Target, the DUF167 domain-containing protein: MMVRNEYASQLTACVKDNRVHVKAKPNARKTAINKIEDGVVYIDVAAPPEDGKANDEIERFLSKATGKRASIKSGFTGKEKTILLS
Starting antibody, heavy then light variable domain: VH: QVQLVQSGAEVKKPGASVKVSCKASGYDFTAYDMHWVRQAPGQGLEWMGETLISINFETYNEKFKGKATMTRDTSTSTAYMELSSLRSEDTAVYYCTILWSYMLKNSYWGQGTLVTVSS VL: DIVMTQTPLSLSVTPGQPASISCRSSQSLVSSSGNNYLEWYLQKPGQSPKLLIYKASNRLSGVPDRFSGSGSGTDFTLKISRVEAEDVGVYYCFQDWFYPSTFGQGTKLEIK

The two are predicted to dock like this:
Amino acid sequence: MMVRNEYASQLTACVKDNRVHVKAKPNARKTAINKIEDGVVYIDVAAPPEDGKANDEIERFLSKATGKRASIKSGFTGKEKTILLS
Amino acid sequence: QVQLVQSGAEVKKPGASVKVSCKASGYDFTAYDMHWVRQAPGQGLEWMGETLISINFETYNEKFKGKATMTRDTSTSTAYMELSSLRSEDTAVYYCTILWSYMLKNSYWGQGTLVTVSS
Amino acid sequence: DIVMTQTPLSLSVTPGQPASISCRSSQSLVSSSGNNYLEWYLQKPGQSPKLLIYKASNRLSGVPDRFSGSGSGTDFTLKISRVEAEDVGVYYCFQDWFYPSTFGQGTKLEIK
Repeated sequence: MMVRNEYASQLTACVKDNRVHVKAKPNARKTAINKIEDGVVYIDVAAPPEDGKANDEIERFLSKATGKRASIKSGFTGKEKTILLS
Repeated sequence: QVQLVQSGAEVKKPGASVKVSCKASGYDFTAYDMHWVRQAPGQGLEWMGETLISINFETYNEKFKGKATMTRDTSTSTAYMELSSLRSEDTAVYYCTILWSYMLKNSYWGQGTLVTVSS
Repeated sequence: DIVMTQTPLSLSVTPGQPASISCRSSQSLVSSSGNNYLEWYLQKPGQSPKLLIYKASNRLSGVPDRFSGSGSGTDFTLKISRVEAEDVGVYYCFQDWFYPSTFGQGTKLEIK
């Protein structure tokens, strides 16, 4: 199993005006940053997409990885989301 | 199945350091974060911090910044917590744990490691 | 930090009688999706903690149905409908929704 282990330090560079743009892939085996391209953070999410489970997991993961409170501002039903860090 | 096996009890003098190990088996070590929890004698549980194993990132309870250092070795599926500059107040049982998540659907705890600090 | 306040801190119960433990968090643990991220653990004497309830009200597989969790937002309750001798130990509420993760103080359950 290959570990995706280096993107947390790069996440800060993607934050603009306390926001980060993500593209989420739910039902992953683990929650991790898959890649960063063009300022977009691609996140594998270890939660089902339904009932807000994947959205909750994204918020929890990004809050821990940034030390701030992450909340989804837009894209609640889509894979592309804008996250406010406060 | 899933097991977290910790290193044995340690007796240390003030000023020393200790490194507690937590060997995981029965699951994909990189898929779940490893948490550390302490319990001083007769006291409650206190969350110390976690390693986000998949991205090799640590988040510490502010109380333990500078005291605790959490690391991992994915080749041996082992998490570590090192405590530096030990004081008598650091006497406690230290647990490693993986917490409930949608994919794990359970929580697993190590057996605990007693660290005793005395002169 | 989120403060988790348990009441009572100690409980003595006659076998077969109910027990109720309250946990209040200083901030709401409900997500924008309506999920309450509150857990209950039991630590039996000499053992590691074990998960009983996740997401406020979901009993972990293998946990007896006499245990139930309820509540939302800031106020949560663990109930044991008929206390048995094996239920002795310290009960903790716990949240991992906010950084830093925090436990309640614990509620010691004893048989009288």

Residues were numbered sequentially along each chain, not by an antibody scheme. Structures and binding changes alike were computed with a structure prediction model; nothing was measured in the lab.

The modelled site joined two target surfaces. The heavy chain covered N5, Y7 and A8, the loop and strand from A28 to I33, the A46-P48 loop, and F61, K64 and A65 on a helix. The light chain covered D51, G52, D56 and R60, reaching across to R69. The site was thus rich in lysine and arginine, with an acidic patch around D56 and a greasy patch around A32, F61 and A65. Each mutant below was built on the running best, which at first was the starting antibody.

## Mutant 1: heavy-chain D28->Y/I55->F, light-chain S31->I

Heavy-chain D28 formed a salt bridge with target R29, I55 packed against N5, A32 and F61, and light-chain S31 hydrogen-bonded to D56. Due to D28->Y/I55->F/S31->I, the interaction was predicted to be undermined, and the running best stayed in place. The pose shifted. Y28 only grazed R29, F55 moved onto E6 and K30, and I31 packed on D56 without a hydrogen bond. Heavy-chain D33 gained a salt bridge with K30, but E50 no longer packed on K64. Losing the charge pair at R29 may have contributed, though the three mutations could not be separated.

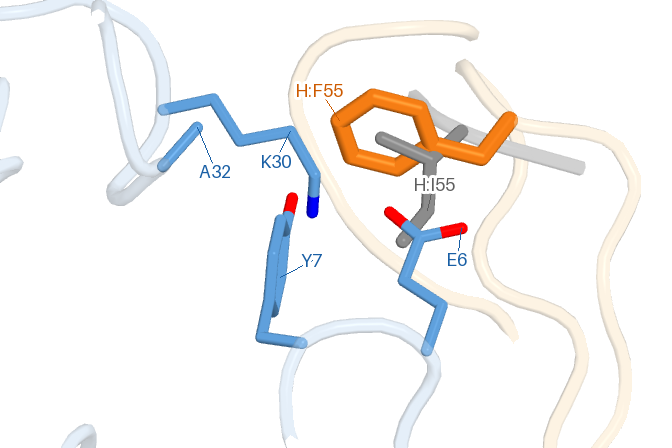
Close-up of heavy-chain I55->F, old side chain gray, new one orange and target residues E6, Y7, K30 and A32 blue, with the old binder laid onto the new pose. The close-ups each come from a single predicted structure, whose polar contacts are dashed; the description keeps to bonds found in a majority of the models.

## Mutant 2: heavy-chain M103->L

M103, in the third heavy-chain loop, packed on target N27, A46 and A47. Should the binder carry M103->L, its predicted affinity for the target would hold steady, so the mutation was not carried forward. L103 packed on R29 instead of its former neighbours. Both side chains are greasy and similar in size, which probably explains the tolerance.

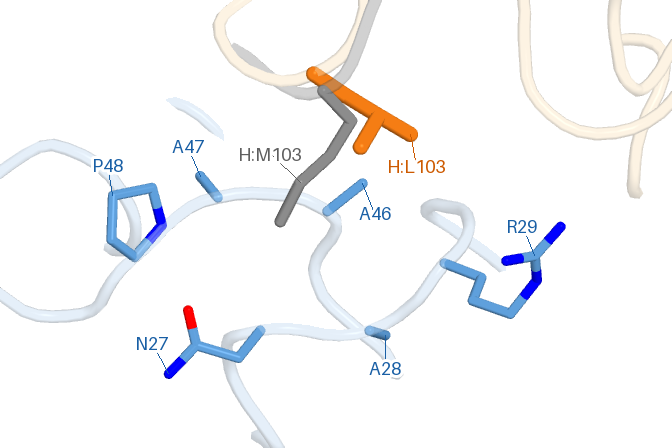
Close-up of heavy-chain M103->L with target residues N27, A28, R29, A46, A47 and P48.

## Mutant 3: heavy-chain A31->G/S54->R, light-chain K55->Q

Heavy-chain A31 lay at the margin of R29 and K30. S54 packed on K30 and used its side chain to hydrogen-bond to the backbone of T31. Light-chain K55 was only marginally near K53. Flagging A31->G/S54->R/K55->Q — probably far looser than the running best, by prediction, and set aside. The model gave no trustworthy placement for this mutant, so there were no new contacts to read. One plausible factor was R54 bringing positive charge towards K30, but the grouping left that untested.

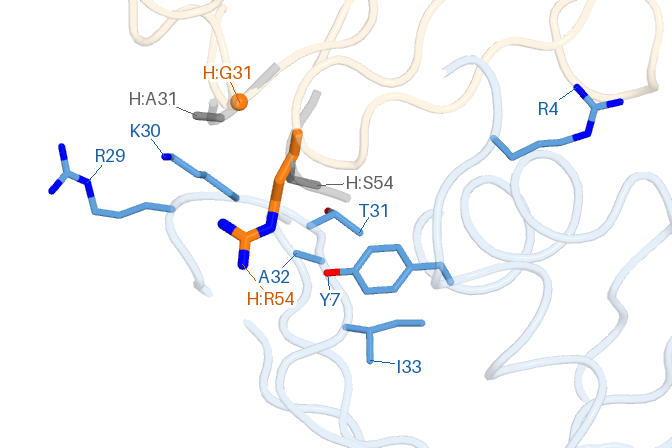
Close-up of heavy-chain S54->R and A31->G with target residues R4, Y7, R29, K30, T31, A32 and I33.

## Mutant 4: heavy-chain S54->D/I55->H, light-chain K55->Y

The same S54 and I55 contacts were at stake here, along with light-chain K55 at the edge near K53. There was reason to expect, from the model, that S54->D/I55->H/K55->Y made binding to the target weaker; the running best was kept. D54 did gain a salt bridge with K30, but no longer bonded to T31. H55 turned to E6, hydrogen-bonding and packing there, while Y55 merely brushed D56. The pose shifted, and E50 again lost its packing on K64. The loss of isoleucine's greasy contacts with A32 and F61 may have outweighed the new charge pair.

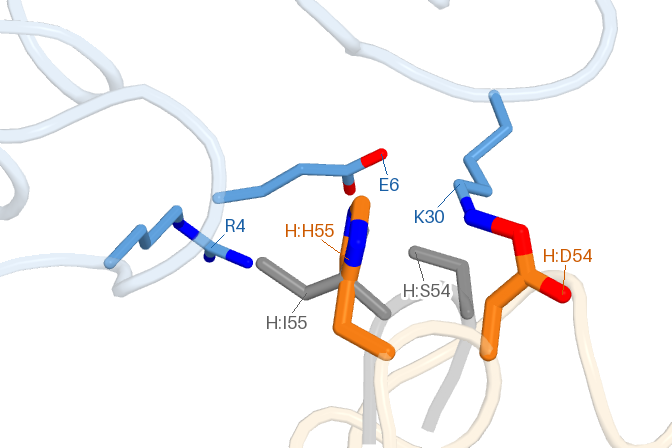
Close-up of heavy-chain I55->H and S54->D with target residues R4, E6 and K30, the old binder laid onto the new pose.

## Mutant 5: heavy-chain F57->L

F57, in the second heavy-chain loop, packed on target A8 and A65. Due to F57->L, the interaction was predicted to be reinforced, and this mutant became the running best. L57 kept A65 but let go of A8, and light-chain W97 stopped packing on R69. The contact changes were losses, so they did not explain the gain; a smaller greasy side chain may simply have fitted better beside A65.

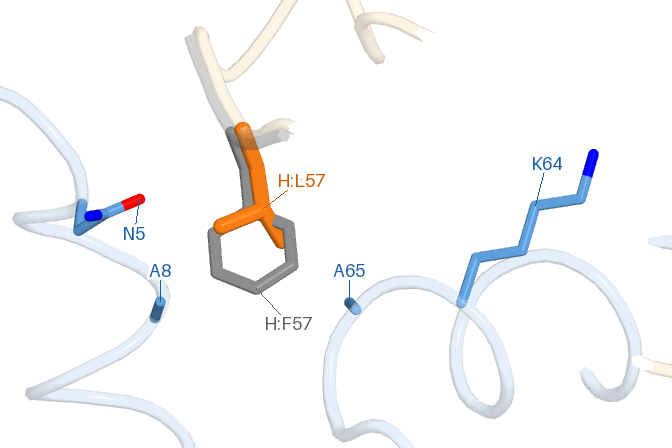
Close-up of heavy-chain F57->L with target residues N5, A8, K64 and A65.

## Mutant 6: heavy-chain T30->Y/S54->A, light-chain S33->R

Heavy-chain T30 hydrogen-bonded to K30, and S54 to the backbone of T31. Light-chain S33 packed on G52 and hydrogen-bonded to D56. Should the binder carry T30->Y/S54->A/S33->R, its affinity for the target would be expected to fall, so the running best was unchanged. Y30 only skimmed K30, A54 packed on K30, and R33 kept G52 but not the bond to D56. In the shifted pose the backbones of light-chain S28 and V30 hydrogen-bonded to R69, while E50, I55 and L57 lost packing on K64, F61 and A65 respectively. The loss of three small polar links was a likely contributor.

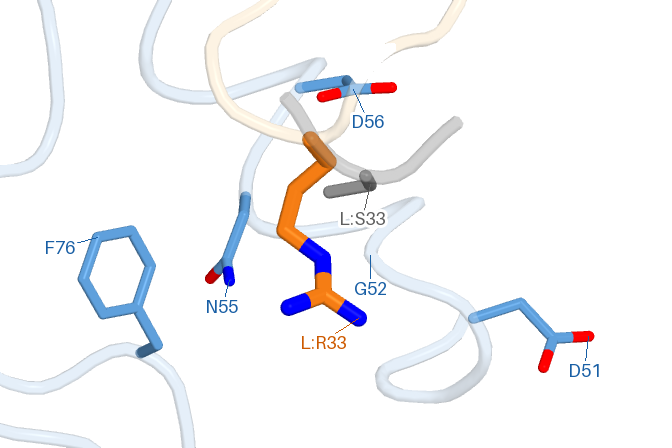
Close-up of light-chain S33->R with target residues D51, G52, N55, D56 and F76.

## Mutant 7: heavy-chain S54->N

S54 was changed alone this time; in the running best its side chain hydrogen-bonded to the backbone of T31. Flagging S54->N — probably looser than the running best, on the model's reading, and not adopted. N54 packed on K30 and the bond to T31 disappeared. Asparagine is polar too, so its different size and shape probably cost the site that bond.

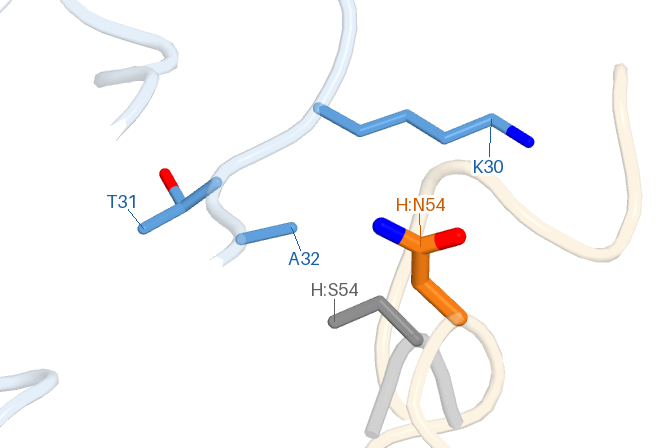
Close-up of heavy-chain S54->N with target residues K30, T31 and A32.

## Mutant 8: heavy-chain H35->W, light-chain S33->Y/N35->K

Heavy-chain H35 sat at the fringe of K64. Light-chain S33 packed on G52 and bonded to D56, while N35 hydrogen-bonded to D56 and to the backbone of D51. There was reason to expect that H35->W/S33->Y/N35->K made predicted binding to the target much weaker, and the running best stood. Yet Y33 packed on N55, D56 and E59 and hydrogen-bonded to D56, and K35 formed a salt bridge with D56. W35 stayed at the fringe of K64, and light-chain W97 lost its packing on D56. The listed contacts looked richer, so they did not explain the large drop.

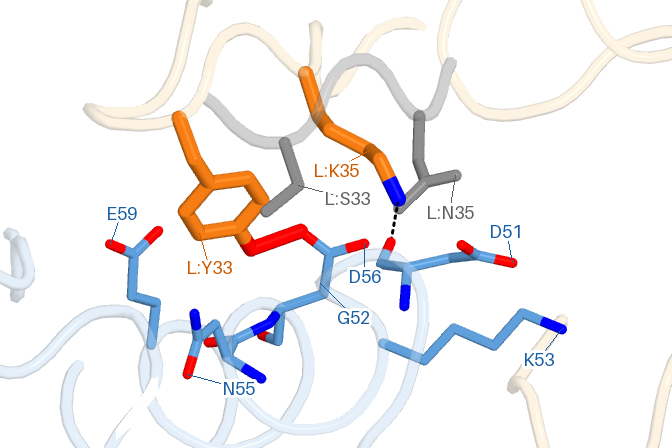
Close-up of light-chain S33->Y and N35->K with target residues D51, G52, K53, N55, D56 and E59.

## Mutant 9: light-chain Y99->H

Y99 lay in the third light-chain loop without a steady contact to the target. Due to Y99->H, the interaction was predicted to be reinforced, and the mutation was carried forward. H99 made no steady target contact either. Any benefit was presumably indirect, perhaps through the loop itself, but the contacts gave no explanation.

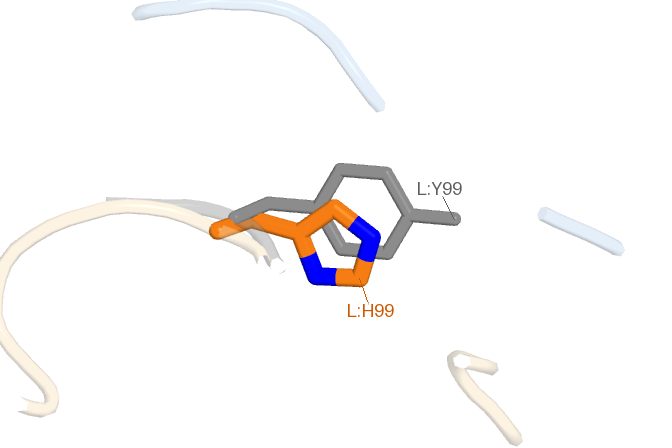
Close-up of light-chain Y99->H, with no target residue close enough to be drawn.

## Mutant 10: heavy-chain Y102->D

Y102, in the third heavy-chain loop, packed on target A47, P48 and K53. Should the binder carry Y102->D, its affinity for the target would fall, according to the model, and the running best was retained. D102 packed only on K53. Elsewhere heavy-chain D33 gained a salt bridge with R60, light-chain S32 gained a hydrogen bond to E59, and M103 left N27. A small charged side chain probably could not replace the ring's cover over A47 and P48.

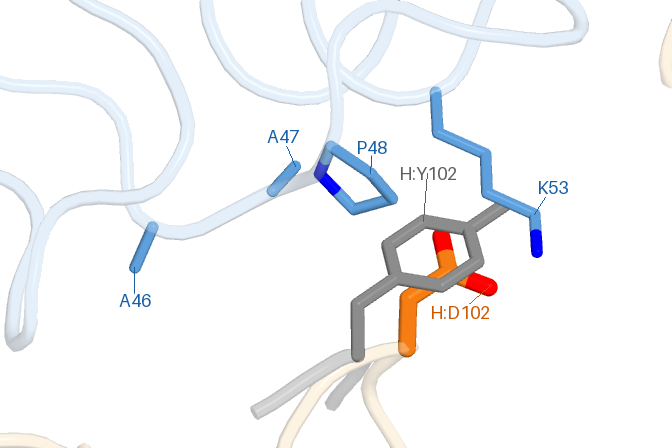
Close-up of heavy-chain Y102->D with target residues A46, A47, P48 and K53.

## Mutant 11: heavy-chain L52->K

L52 packed on target F61 and K64. Flagging L52->K — probably indistinguishable from the running best, as modelled, so it was not carried forward. The pose shifted and K52 held no steady contact. T30 lost its bond to K30, and E50 lost both its packing and its salt bridge with K64. In return S54 packed on K30, and the backbones of light-chain S28 and V30 hydrogen-bonded to R69. These gains may have offset the losses.

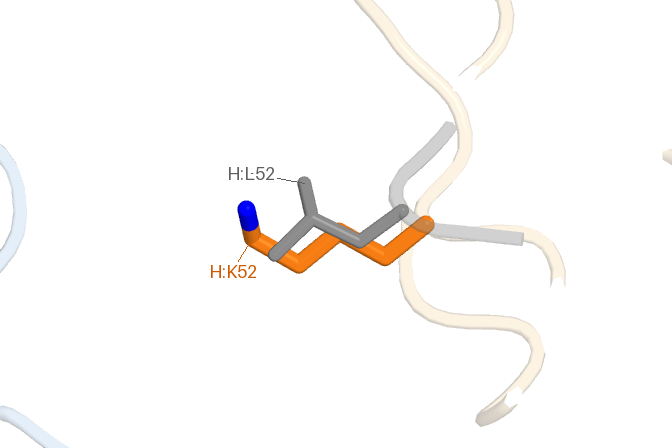
Close-up of heavy-chain L52->K, the old binder laid onto the new pose, with no target residue close enough to be drawn.

## Mutant 12: heavy-chain S54->G/Y102->V, light-chain S32->R

S54 still bonded to the backbone of T31, Y102 packed on A47, P48 and K53, and light-chain S32 touched E59 only lightly. There was reason to expect that S54->G/Y102->V/S32->R made binding to the target much weaker in the model, and the running best remained. G54 had no steady contact, V102 kept all three neighbours, and R32 packed on F76 while sitting close to K73. Like charges at K73 may have hurt, as may the missing bond to T31; the mutations were not separated.

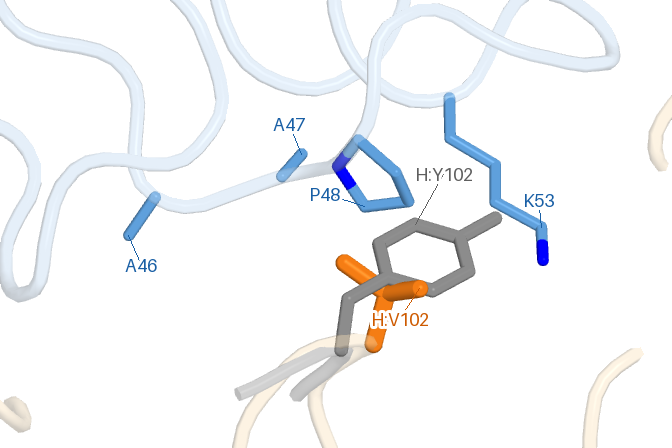
Close-up of heavy-chain Y102->V with target residues A46, A47, P48 and K53.

## Mutant 13: heavy-chain Y32->H/S54->T, light-chain D96->N

Heavy-chain Y32 had no steady target contact, S54 bonded to the backbone of T31, and light-chain D96 formed a salt bridge with R60. Due to Y32->H/S54->T/D96->N, the interaction was predicted to be reinforced, and all three mutations entered the running best. T54 kept the bond to T31, packed on K30, T31 and A32, and added a hydrogen bond from its own backbone to N5. N96 exchanged the salt bridge for a hydrogen bond to K64, H32 stayed without steady contact, and I55 reached I33 and A65. Threonine keeps serine's hydroxyl and adds a methyl group, which could account for the extra packing, though not for a known share of the gain.

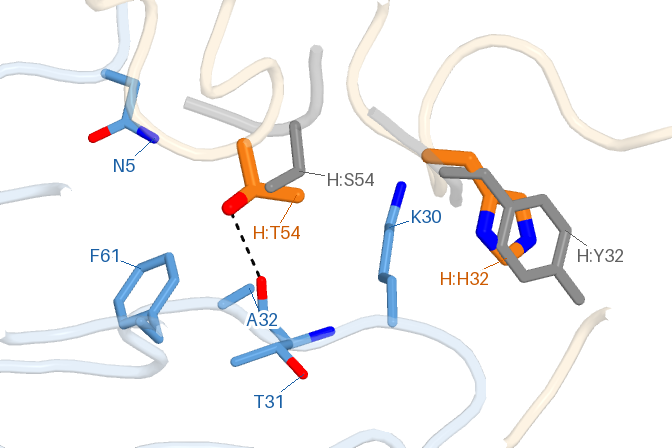
Close-up of heavy-chain S54->T and Y32->H with target residues N5, K30, T31, A32 and F61.

## Mutant 14: heavy-chain L52->F/I55->K, light-chain S33->D

By now L52 packed on K64 and A65, and I55 on I33, F61 and A65; light-chain S33 still packed on G52 and bonded to D56. Should the binder carry L52->F/I55->K/S33->D, its predicted affinity for the target would fall steeply, and the mutant was dropped. Its placement was too uncertain for contacts to be read. Putting a charged lysine where isoleucine met a greasy patch was a plausible problem, but not an isolated one.

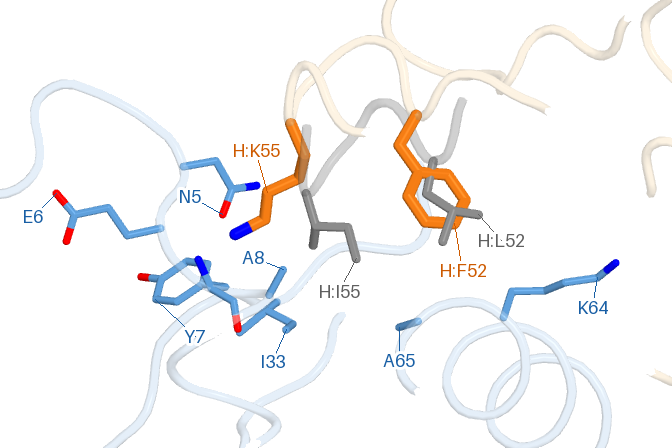
Close-up of heavy-chain I55->K and L52->F with target residues N5, E6, Y7, A8, I33, K64 and A65, the variant laid onto the earlier design's pose.

## Mutant 15: heavy-chain M103->F, light-chain W97->E/F98->E

Heavy-chain M103 packed on A46. Light-chain W97 packed on D56, E59 and R60, while F98 packed on R69 and hydrogen-bonded through its backbone to K64. Flagging M103->F/W97->E/F98->E — probably much looser than the running best, the model suggested, and rejected. F103 packed on R29, and E97 and E98 only skimmed R60 and R69. Despite their opposite charge to those arginines, the glutamates probably did not make up for the lost aromatic surface.

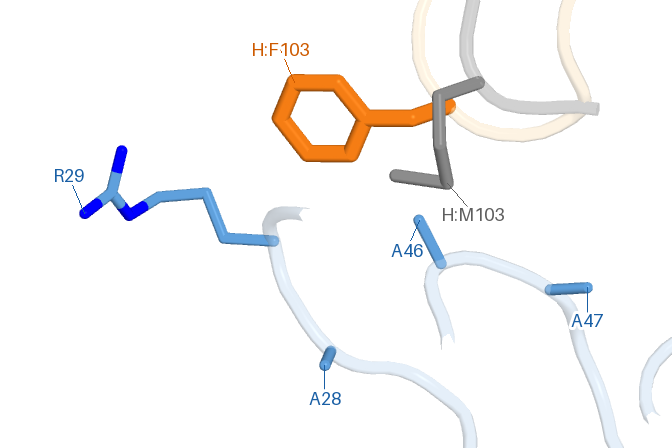
Close-up of heavy-chain M103->F with target residues A28, R29, A46 and A47.

## Mutant 16: heavy-chain Y102->F

Y102 packed on A47, P48 and K53, as before. There was reason to expect that Y102->F made predicted binding to the target neither stronger nor weaker, so Y102 was kept. F102 still packed on A47 and K53. Heavy-chain N56 gained packing on R4, while light-chain S31 and S33 lost packing on D56 and G52. The ring appeared to matter more than its hydroxyl, which had no listed hydrogen bond in the running best.

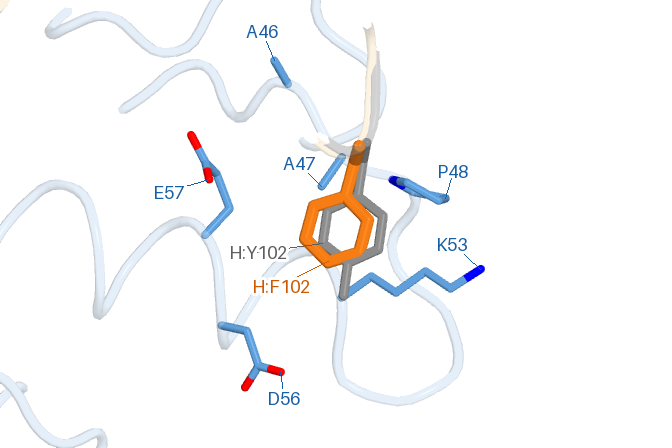
Close-up of heavy-chain Y102->F with target residues A46, A47, P48, K53, D56 and E57.

## Final design and lessons

The overall best was the mutant 13 design, with heavy-chain Y32->H/S54->T/F57->L and light-chain D96->N/Y99->H. It was predicted to bind far better than the starting antibody, in a confidently modelled pose.

Final antibody, heavy then light variable domain: VH: QVQLVQSGAEVKKPGASVKVSCKASGYDFTAHDMHWVRQAPGQGLEWMGETLITINLETYNEKFKGKATMTRDTSTSTAYMELSSLRSEDTAVYYCTILWSYMLKNSYWGQGTLVTVSS VL: DIVMTQTPLSLSVTPGQPASISCRSSQSLVSSSGNNYLEWYLQKPGQSPKLLIYKASNRLSGVPDRFSGSGSGTDFTLKISRVEAEDVGVYYCFQNWFHPSTFGQGTKLEIK

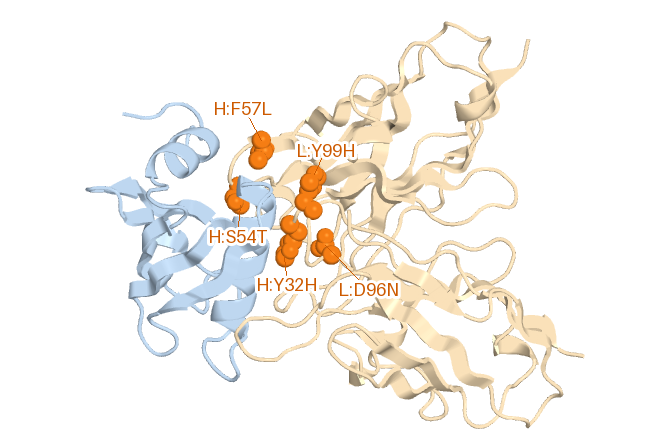
The whole final complex, target pale blue and binder pale orange, with the side chains that differ from the start as orange spheres.

On the heavy chain, the predictions favored a small hydroxyl side chain at position 54, bonded to the backbone of T31. Asparagine alone weakened the prediction there, and threonine arrived in a winning group. Position 57 favored leucine over phenylalanine beside A65. Position 102 favored an aromatic ring over A47 and K53: phenylalanine matched tyrosine, while aspartate did worse. Isoleucine at 55 suited the greasy patch; phenylalanine, histidine and lysine each appeared only in losing groups. Positions 52 and 103 were more forgiving, accepting lysine and leucine respectively when changed alone. E50 and D28 supplied acid to K64 and R29, and D28 was replaced only within a losing group.

On the light chain, S31, S33, N35 and Y37 gathered around D56, with W97 and F98 giving aromatic cover near R60 and R69. Every group that altered S31, S33, N35, W97 or F98 lost, which argues for caution without proving any single position essential. Asparagine at 96 and histidine at 99 were compatible with the best prediction, though only the latter was tested alone.

Overall, the predictions favored acid opposite the lysines and arginines, small polar groups around D56 and T31, and compact greasy side chains near F61 and A65. They advised against giving up the aromatic ring at heavy-chain 102, and against judging a mutation by its number of contacts: mutant 8 gained many and fell far.